Student: Which surface does this nanobody cover on its target, a Sel1 repeat family protein? Here are the sequences.

Target: MARFEINNAEHAGMGPQTITSDVFFQMGINHSIGRGVPADMVAAHMWFNLAAAQGNREAIRYRQEISQEMSASEIAEAQRHAREWLYRH

Starting nanobody: EVQLVESGGGLVQPGGSLRLSCAASGFDVEDVSLSWVRQAPGKGLEWIGRIFLNGVTNYNPSLKSLVTISRDNSKNTLYLQMNSLRAEDTATYYCARGFRPYTGEPTSKVIWGQGTTVTVSS

Here is the predicted structure of the unmutated complex.
């Protein structure tokens, strides 16, 4: 699958990285509130980490806020999961 | 400097309704996630629900039909509407930031209000 330029026909005005960031952000939201999946703050934090790495500035705000509801060990686990995800993809 | 102050508690008859308020200072309510939590006499903390940054609410499934959480950003205030109250709803009610919404356990960083007491009795 090609980069932004090759996907232009399906998403005029949006690149694949922009779409990916929004998808990660929505996954973070869904896990933080239990929409369509069981609520899971570790997963939410991981998805917000991935969204932030793709340039989603709102993900940074949401990650910081849900961290107030998480233990240090849960945050560390989420960070490890995000690094593992990036390594594999 | 950061404060949460609950009000609106009192004596109410079974079957009645009550709206609690949580006035926030030192931050804007629209920028944070806030929870309502209660503690019945002699019992542990029970998470009631949360309003998230985007205005979406989540509720304890056992209380979902009885409560509604809202906020008024212009008054920097969070609300808890409770309906069809029963004796078992007698508790001290708190608003909180940093409470774990799905485990009922506080983190070490929870910011609490002082609480407001609701007594449901004939």
């Amino acid at each position: 699958m090609a980069r932004f330029e090759i996907n232009n026909a399906e998403h005029a005005g949006m690149g694949p990285q922009t779409i990916t960031s929004d998808v990660f952000f929505q996954m973070g939201i869904n896990h933080s509130i239990g929409r369509g999946v069981p609520a899971d703050m570790v997963a939410a934090h991981m998805w917000f980490n991935l969204a932030a790495a793709q340039g989603n500035r709102e993900a940074i705000r949401y990650r910081q806020e849900i961290s107030q509801e998480m233990s240090a060990s849960e945050i560390a686990e989420a960070q490890r999961h995000a690094r593992e995800w990036l390594y594999r993809h | 400097e950061v404060q949460l102050v609950e009000s609106g508690g009192g004596l109410v008859q079974p079957g009645g309704s009550l709206r609690l308020s949580c006035a926030a200072s030192g931050f804007d309510v629209e920028d944070v996630s806030l929870s309502w939590v209660r503690q019945a006499p002699g019992k542990g903390l029970e998470w009631i629900g949360r309003i998230f940054l985007n205005g979406v609410t989540n509720y304890n499934p056992s209380l979902k039909s009885l409560v509604t959480i809202s906020r008024d950003n212009s008054k920097n205030t969070l609300y808890l509407q409770m309906n069809s109250l029963r004796a078992e709803d007698t508790a001290t009610y708190y608003c909180a930031r940093g409470f774990r919404p799905y485990t009922g356990e506080p983190t070490s960083k929870v910011i609490w209000g002082q609480g407001t007491t609701v007594t449901v009795s004939s």

Tutor: It covers a mostly helical patch. Nonpolar surface from target I33, Y62 and I66 meets the binder's CDR2 loop, while the target's charged R61, E65, E69 and E74 form salt bridges with binder D31, R97, R50 and R100, respectively. Numbering runs sequentially along each chain, without an antibody scheme. All structures and effects on binding here are computed, and none has been tested experimentally. Each variant mutates the binder and is compared with the reference, meaning the best design so far.

Student: Does R100->Q tend to improve or spoil binding?

Tutor: It is predicted to spoil it badly. In CDR3, R100 rests against target E69 and forms the salt bridge with E74. With glutamine, the binder has no reliable placement on the target. Glutamine is polar but shorter and uncharged, which suggests that this acidic edge of the site favors a positive charge with long reach.

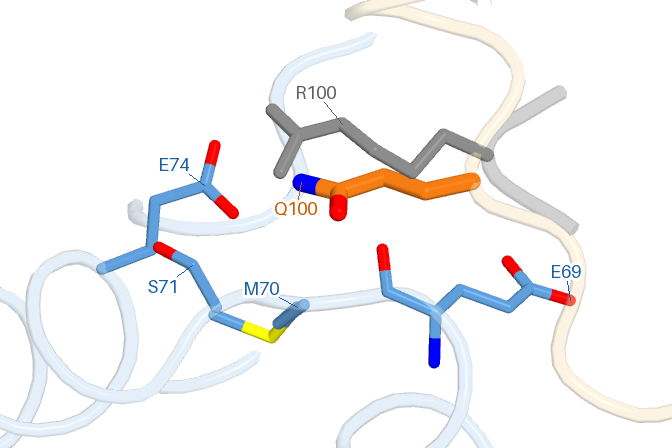
R100->Q laid onto the reference pose near target E69, M70, S71 and E74, with the old side chain gray, the new one orange and target residues blue. In every panel, a dashed line is a polar contact in that particular model; a bond that most other predictions lack is treated as absent in the text.

Student: Does F99->R weaken or strengthen the binder's grip?

Tutor: It weakens the predicted grip greatly. F99, also in CDR3, only grazes target E69, and the arginine variant yields no trustworthy complex. So slight a contact doesn't explain the loss, though the ring may help shape the loop.

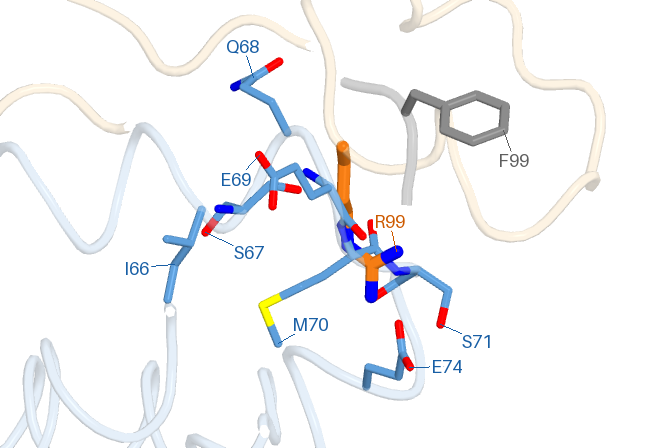
F99->R overlaid on the reference pose, with target residues including Q68, E69 and E74.

Student: Tell me if V32->L compromises binding.

Tutor: Yes, modelled binding is severely compromised. V32 in CDR1 lies against target E65, whereas the leucine variant cannot be positioned with confidence. Both side chains are nonpolar, so the likely difficulty is leucine's extra length or different branching.

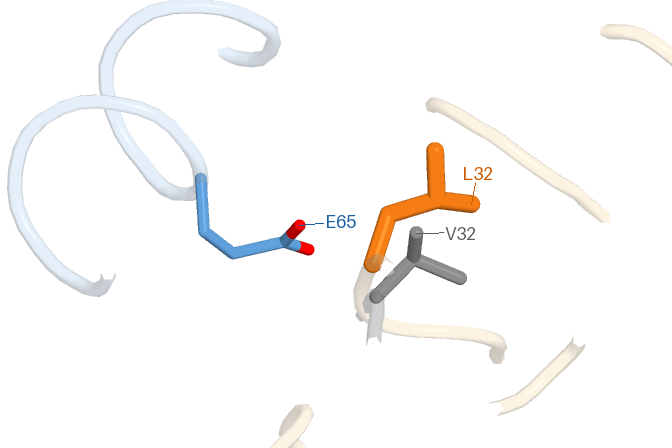
V32->L beside target E65.

Student: Does S33->R reduce the binder's affinity?

Tutor: Yes, predicted affinity drops sharply. S33 in CDR1 touches target E65, makes a backbone hydrogen bond to it, and also hydrogen bonds to E69. Arginine might seem a natural partner for those glutamates, but no dependable binding mode emerges. It may be too large for the space.

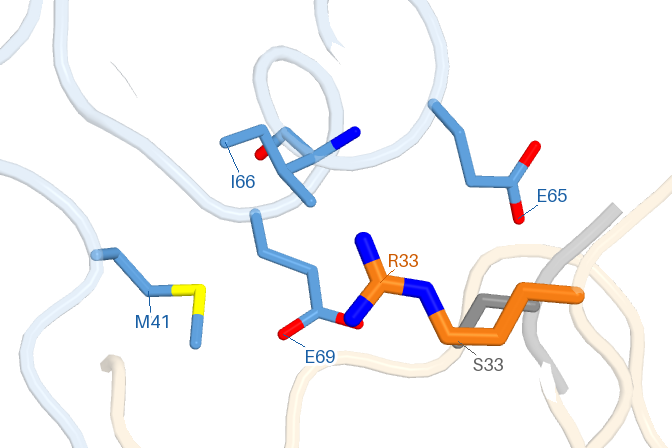
S33->R among target M41, E65, I66 and E69.

Student: Is S33->I harmful or helpful to the complex?

Tutor: Very helpful, by the prediction, and this variant becomes the reference. Isoleucine gives up the hydrogen bond to target E69, keeps the backbone bond and packing with E65, and reaches I66. Covering that nonpolar side chain plausibly outweighs the lost polar bond.

Other contacts shift too. Binder N54 gains a hydrogen bond to target Y62, and binder P101 replaces Y102 against target M41. Binder F52 leaves target I66, and binder N58 loses its hydrogen bond to the backbone of target I33.

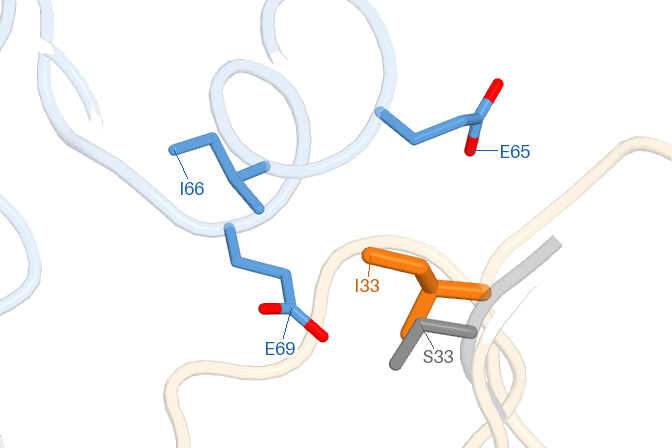
S33->I with target E65, I66 and E69.

Student: Would D31->L likely compromise the binder's hold?

Tutor: Unlikely; the computed hold stays about the same, and the mutation is not carried forward. In this reference, D31 of CDR1 only brushes target R61 and E65, without the salt bridge of the starting model. Leucine just skims E65, so one marginal contact seems to replace another.

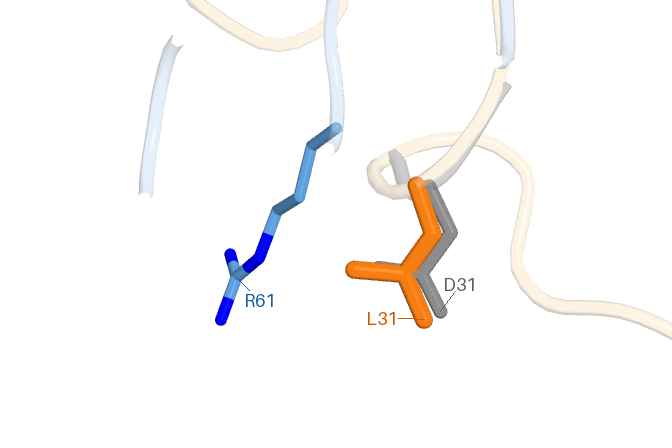
D31->L near target R61.

Student: And does F99->K tend to improve binding or spoil it?

Tutor: It is expected to spoil it severely. Phenylalanine again has only a glancing contact with target E69, and the lysine variant's placement is uncertain. Both positive replacements fare poorly, so an acidic target surface is evidently not reason enough to add charge here. A structural role for the ring remains a guess.

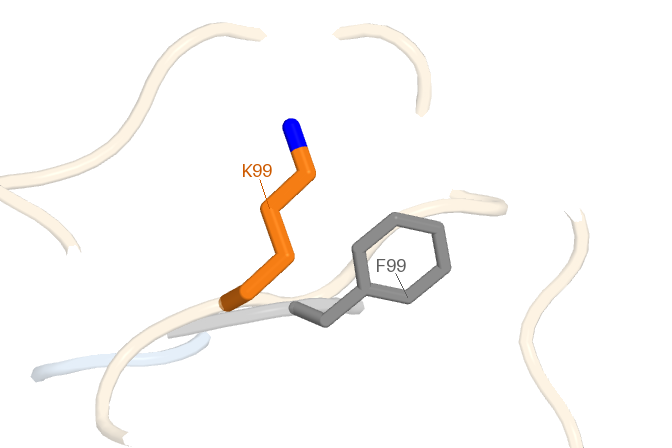
F99->K, with no target residue close enough to be drawn.

Student: Could you tell me whether V56->L weakens or strengthens the grip?

Tutor: It strengthens the modelled grip, and joins S33->I in the reference. Valine at this CDR2 position hardly reaches target I33, while leucine settles against it. The extra carbon probably closes a gap between two nonpolar side chains. The same substitution is costly at binder position 32, so its value depends on the surroundings.

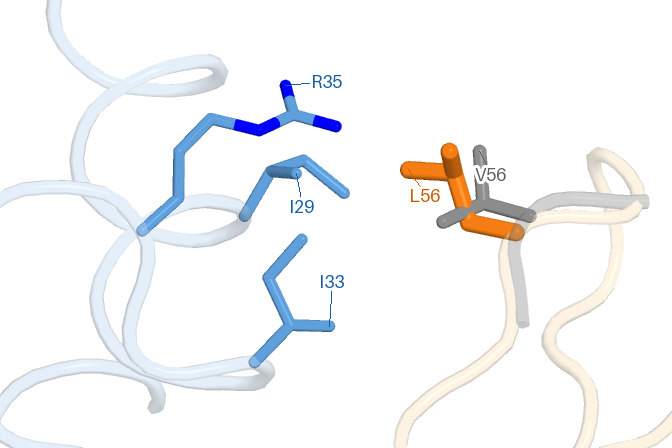
V56->L with target I29, I33 and R35.

Student: Tell me whether N58->L compromises binding.

Tutor: Yes, heavily, according to the prediction. N58 in CDR2 also sits against target I33, but leucine here leaves no convincing bound arrangement. The asparagine's hydrogen bond to the target is already absent in this reference, so losing it cannot be the explanation. The amide's shape or polarity may matter in ways the contacts don't reveal.

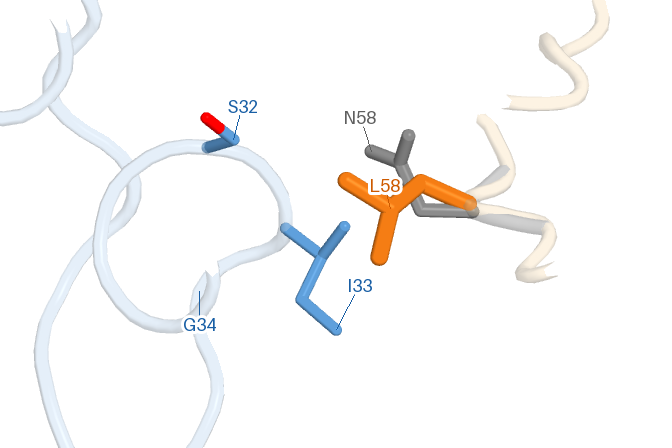
N58->L placed on the reference pose beside target S32, I33 and G34.

Student: Does F52->I reduce affinity for the target?

Tutor: No, it raises the predicted affinity, and the reference now carries it alongside S33->I and V56->L. The ring in CDR2 contacts target S32, I33 and Y62, and isoleucine retains I33 and Y62. Elsewhere, binder R50 loses contact with target M41, and binder N54 loses a hydrogen bond to Y62, though it has a backbone bond to that residue afterward. These losses don't account for a gain. Perhaps a compact, branched side chain fits the nonpolar patch more comfortably.

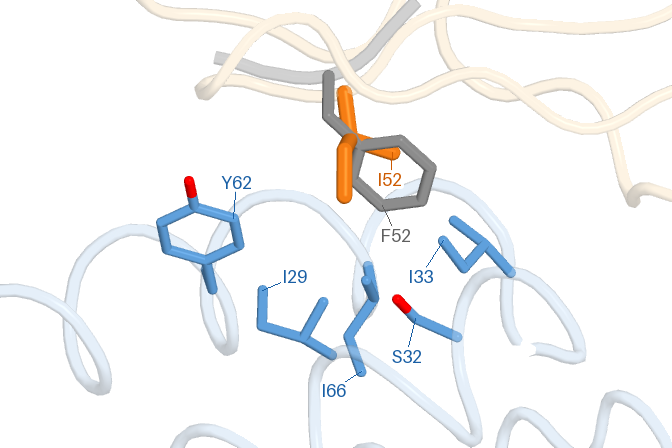
F52->I among target I29, S32, I33, Y62 and I66.

Student: Is L53->Y helpful or harmful to the complex?

Tutor: Very harmful in the modelling. L53 in CDR2 nestles against target R61, Y62 and E65, where even the charged residues offer nonpolar stretches of side chain. With tyrosine, the complex is too uncertain to assign contacts. I infer that the long, rigid ring and its hydroxyl suit this spot poorly.

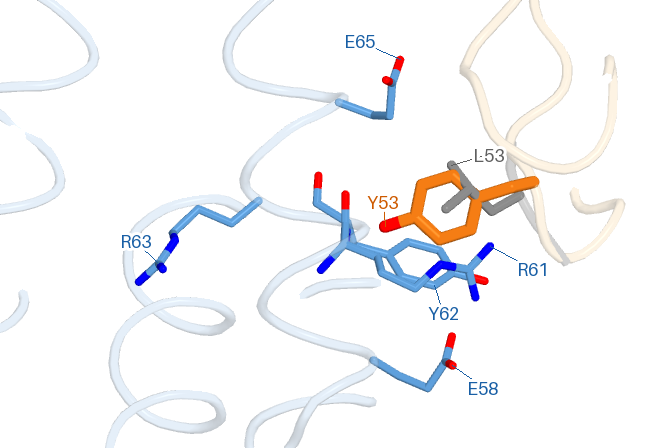
L53->Y superimposed on the reference pose, with target residues including R61, Y62 and E65.

Student: Would I33->L in the binder be likely to compromise its hold?

Tutor: Yes, the expected hold is far weaker. In the current reference, binder I33 makes its backbone hydrogen bond to target E65 and fits against E65, I66 and E69. The leucine variant finds no well-defined position on the target. Since the two side chains are isomers, shape appears to matter beyond hydrophobicity, with isoleucine branching closer to the backbone.

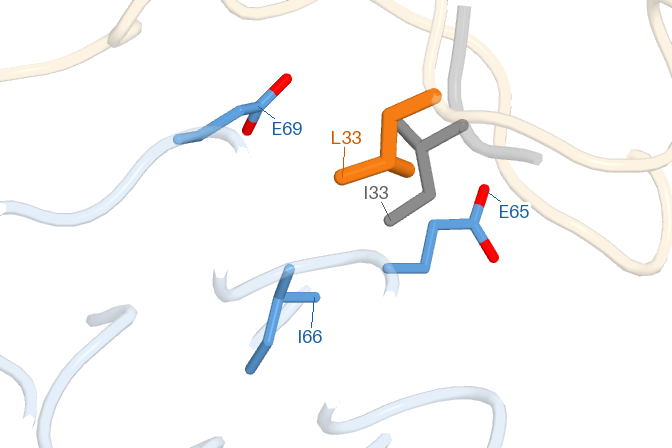
Binder I33->L beside target E65, I66 and E69.

Student: What about binder I33->S: does it tend to improve or spoil binding?

Tutor: It spoils predicted binding by a wide margin. Serine keeps the backbone hydrogen bond to target E65 but loses the packing against E65, I66 and E69. Binder Y102 regains contact with target M41, which apparently cannot compensate. This reversal supports the value of the isoleucine side chain even with both CDR2 mutations present.

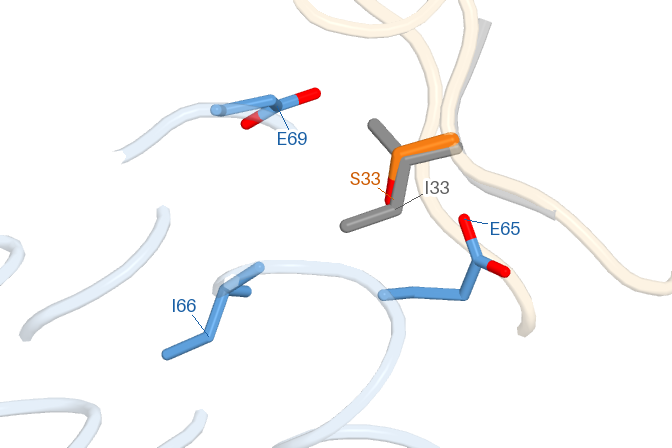
Binder I33->S with target E65, I66 and E69.

Student: Does L53->D strengthen or weaken the grip?

Tutor: It greatly weakens the computed grip. Leucine's contacts with target R61, Y62 and E65 give way to an unreliable pose. Aspartate could in principle pair with R61, but it offers little nonpolar surface and brings negative charge near E65. Together with the tyrosine result, that suggests a preference for a medium-sized nonpolar side chain.

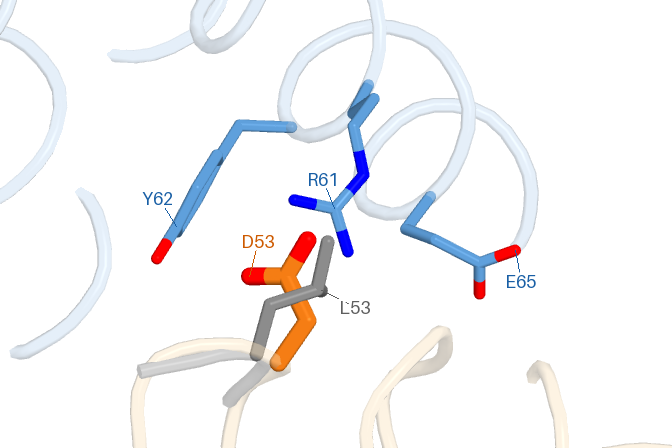
L53->D laid over the reference pose beside target R61, Y62 and E65.

Student: Tell me if binding is compromised by N54->Y.

Tutor: Yes, it is predicted to suffer greatly. N54 in CDR2 leans on target Y62 and makes a backbone hydrogen bond to it, while the tyrosine variant has no credible docking position. Asparagine often suits tight turns, so a bulky ring might distort the loop or crowd Y62.

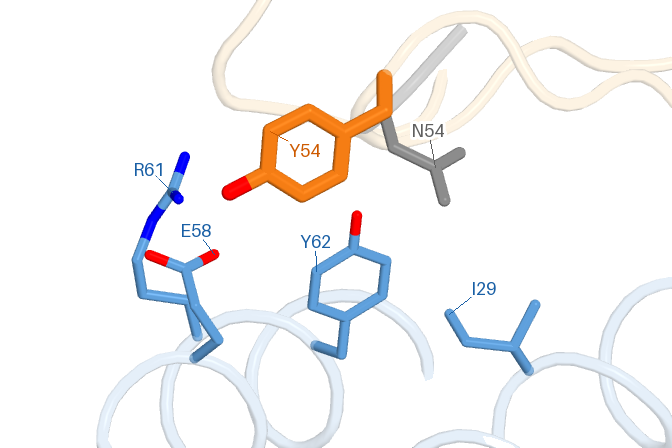
N54->Y set on the reference pose with target I29, E58, R61 and Y62.

Student: Does D31->R reduce the affinity?

Tutor: Yes, modelled affinity falls steeply. In this reference, D31 forms a salt bridge with target R61, whereas arginine merely grazes target E65. Reversing the charge removes an attraction and probably adds repulsion from R61. Leucine is tolerated in an earlier reference, so avoiding positive charge may matter more than keeping the acid.

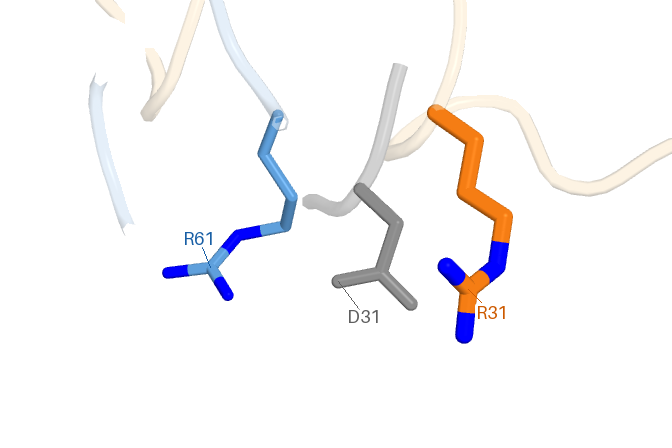
D31->R near target R61.

Student: Which design is best overall?

Tutor: The one combining S33->I, F52->I and V56->L. It is predicted to bind far better than the starting nanobody, and its interface is modelled with confidence.

Its sequence is: EVQLVESGGGLVQPGGSLRLSCAASGFDVEDVILSWVRQAPGKGLEWIGRIILNGLTNYNPSLKSLVTISRDNSKNTLYLQMNSLRAEDTATYYCARGFRPYTGEPTSKVIWGQGTTVTVSS

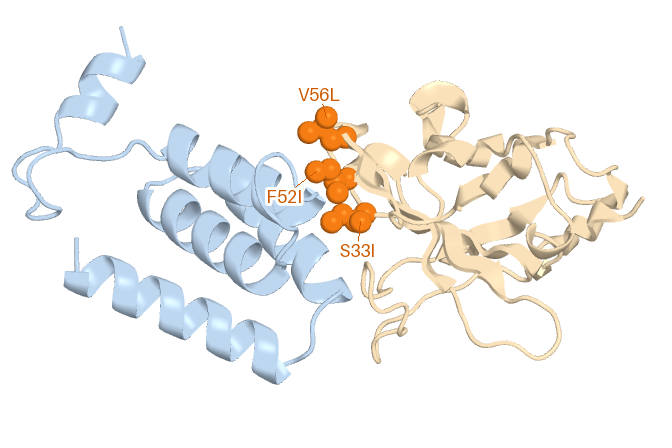
The whole final complex, with the target pale blue, the binder pale orange and the side chains that differ from the start as orange spheres.

Student: So what does this target want from a binder?

Tutor: The predictions favor closely fitted aliphatic side chains alongside complementary charges. Isoleucine at binder position 33 gives the largest gain, lying against target E65, I66 and E69. In CDR2, I52 spans target I33 and Y62, L53 meets R61, Y62 and E65, and L56 reaches target I33.

Around them, binder R50, R97 and R100 pair with target E69, E65 and E74, although only R100 is probed by a mutation. Binder D31 faces target R61, where an acid fits and a neutral residue may serve. The predictions also favor keeping the binder's compact V32, its asparagines at 54 and 58, and its aromatic F99.

They argue against positive charge at binder positions 31, 33 and 99, tyrosine at 53 or 54, aspartate at 53, and losing the charge at 100. At 33, serine seems too small. Hydrophobicity alone is a poor guide: leucine is favored at 53 and 56 but strongly disfavored at 32, 33 and 58, so each side chain has to match the shape of its own site.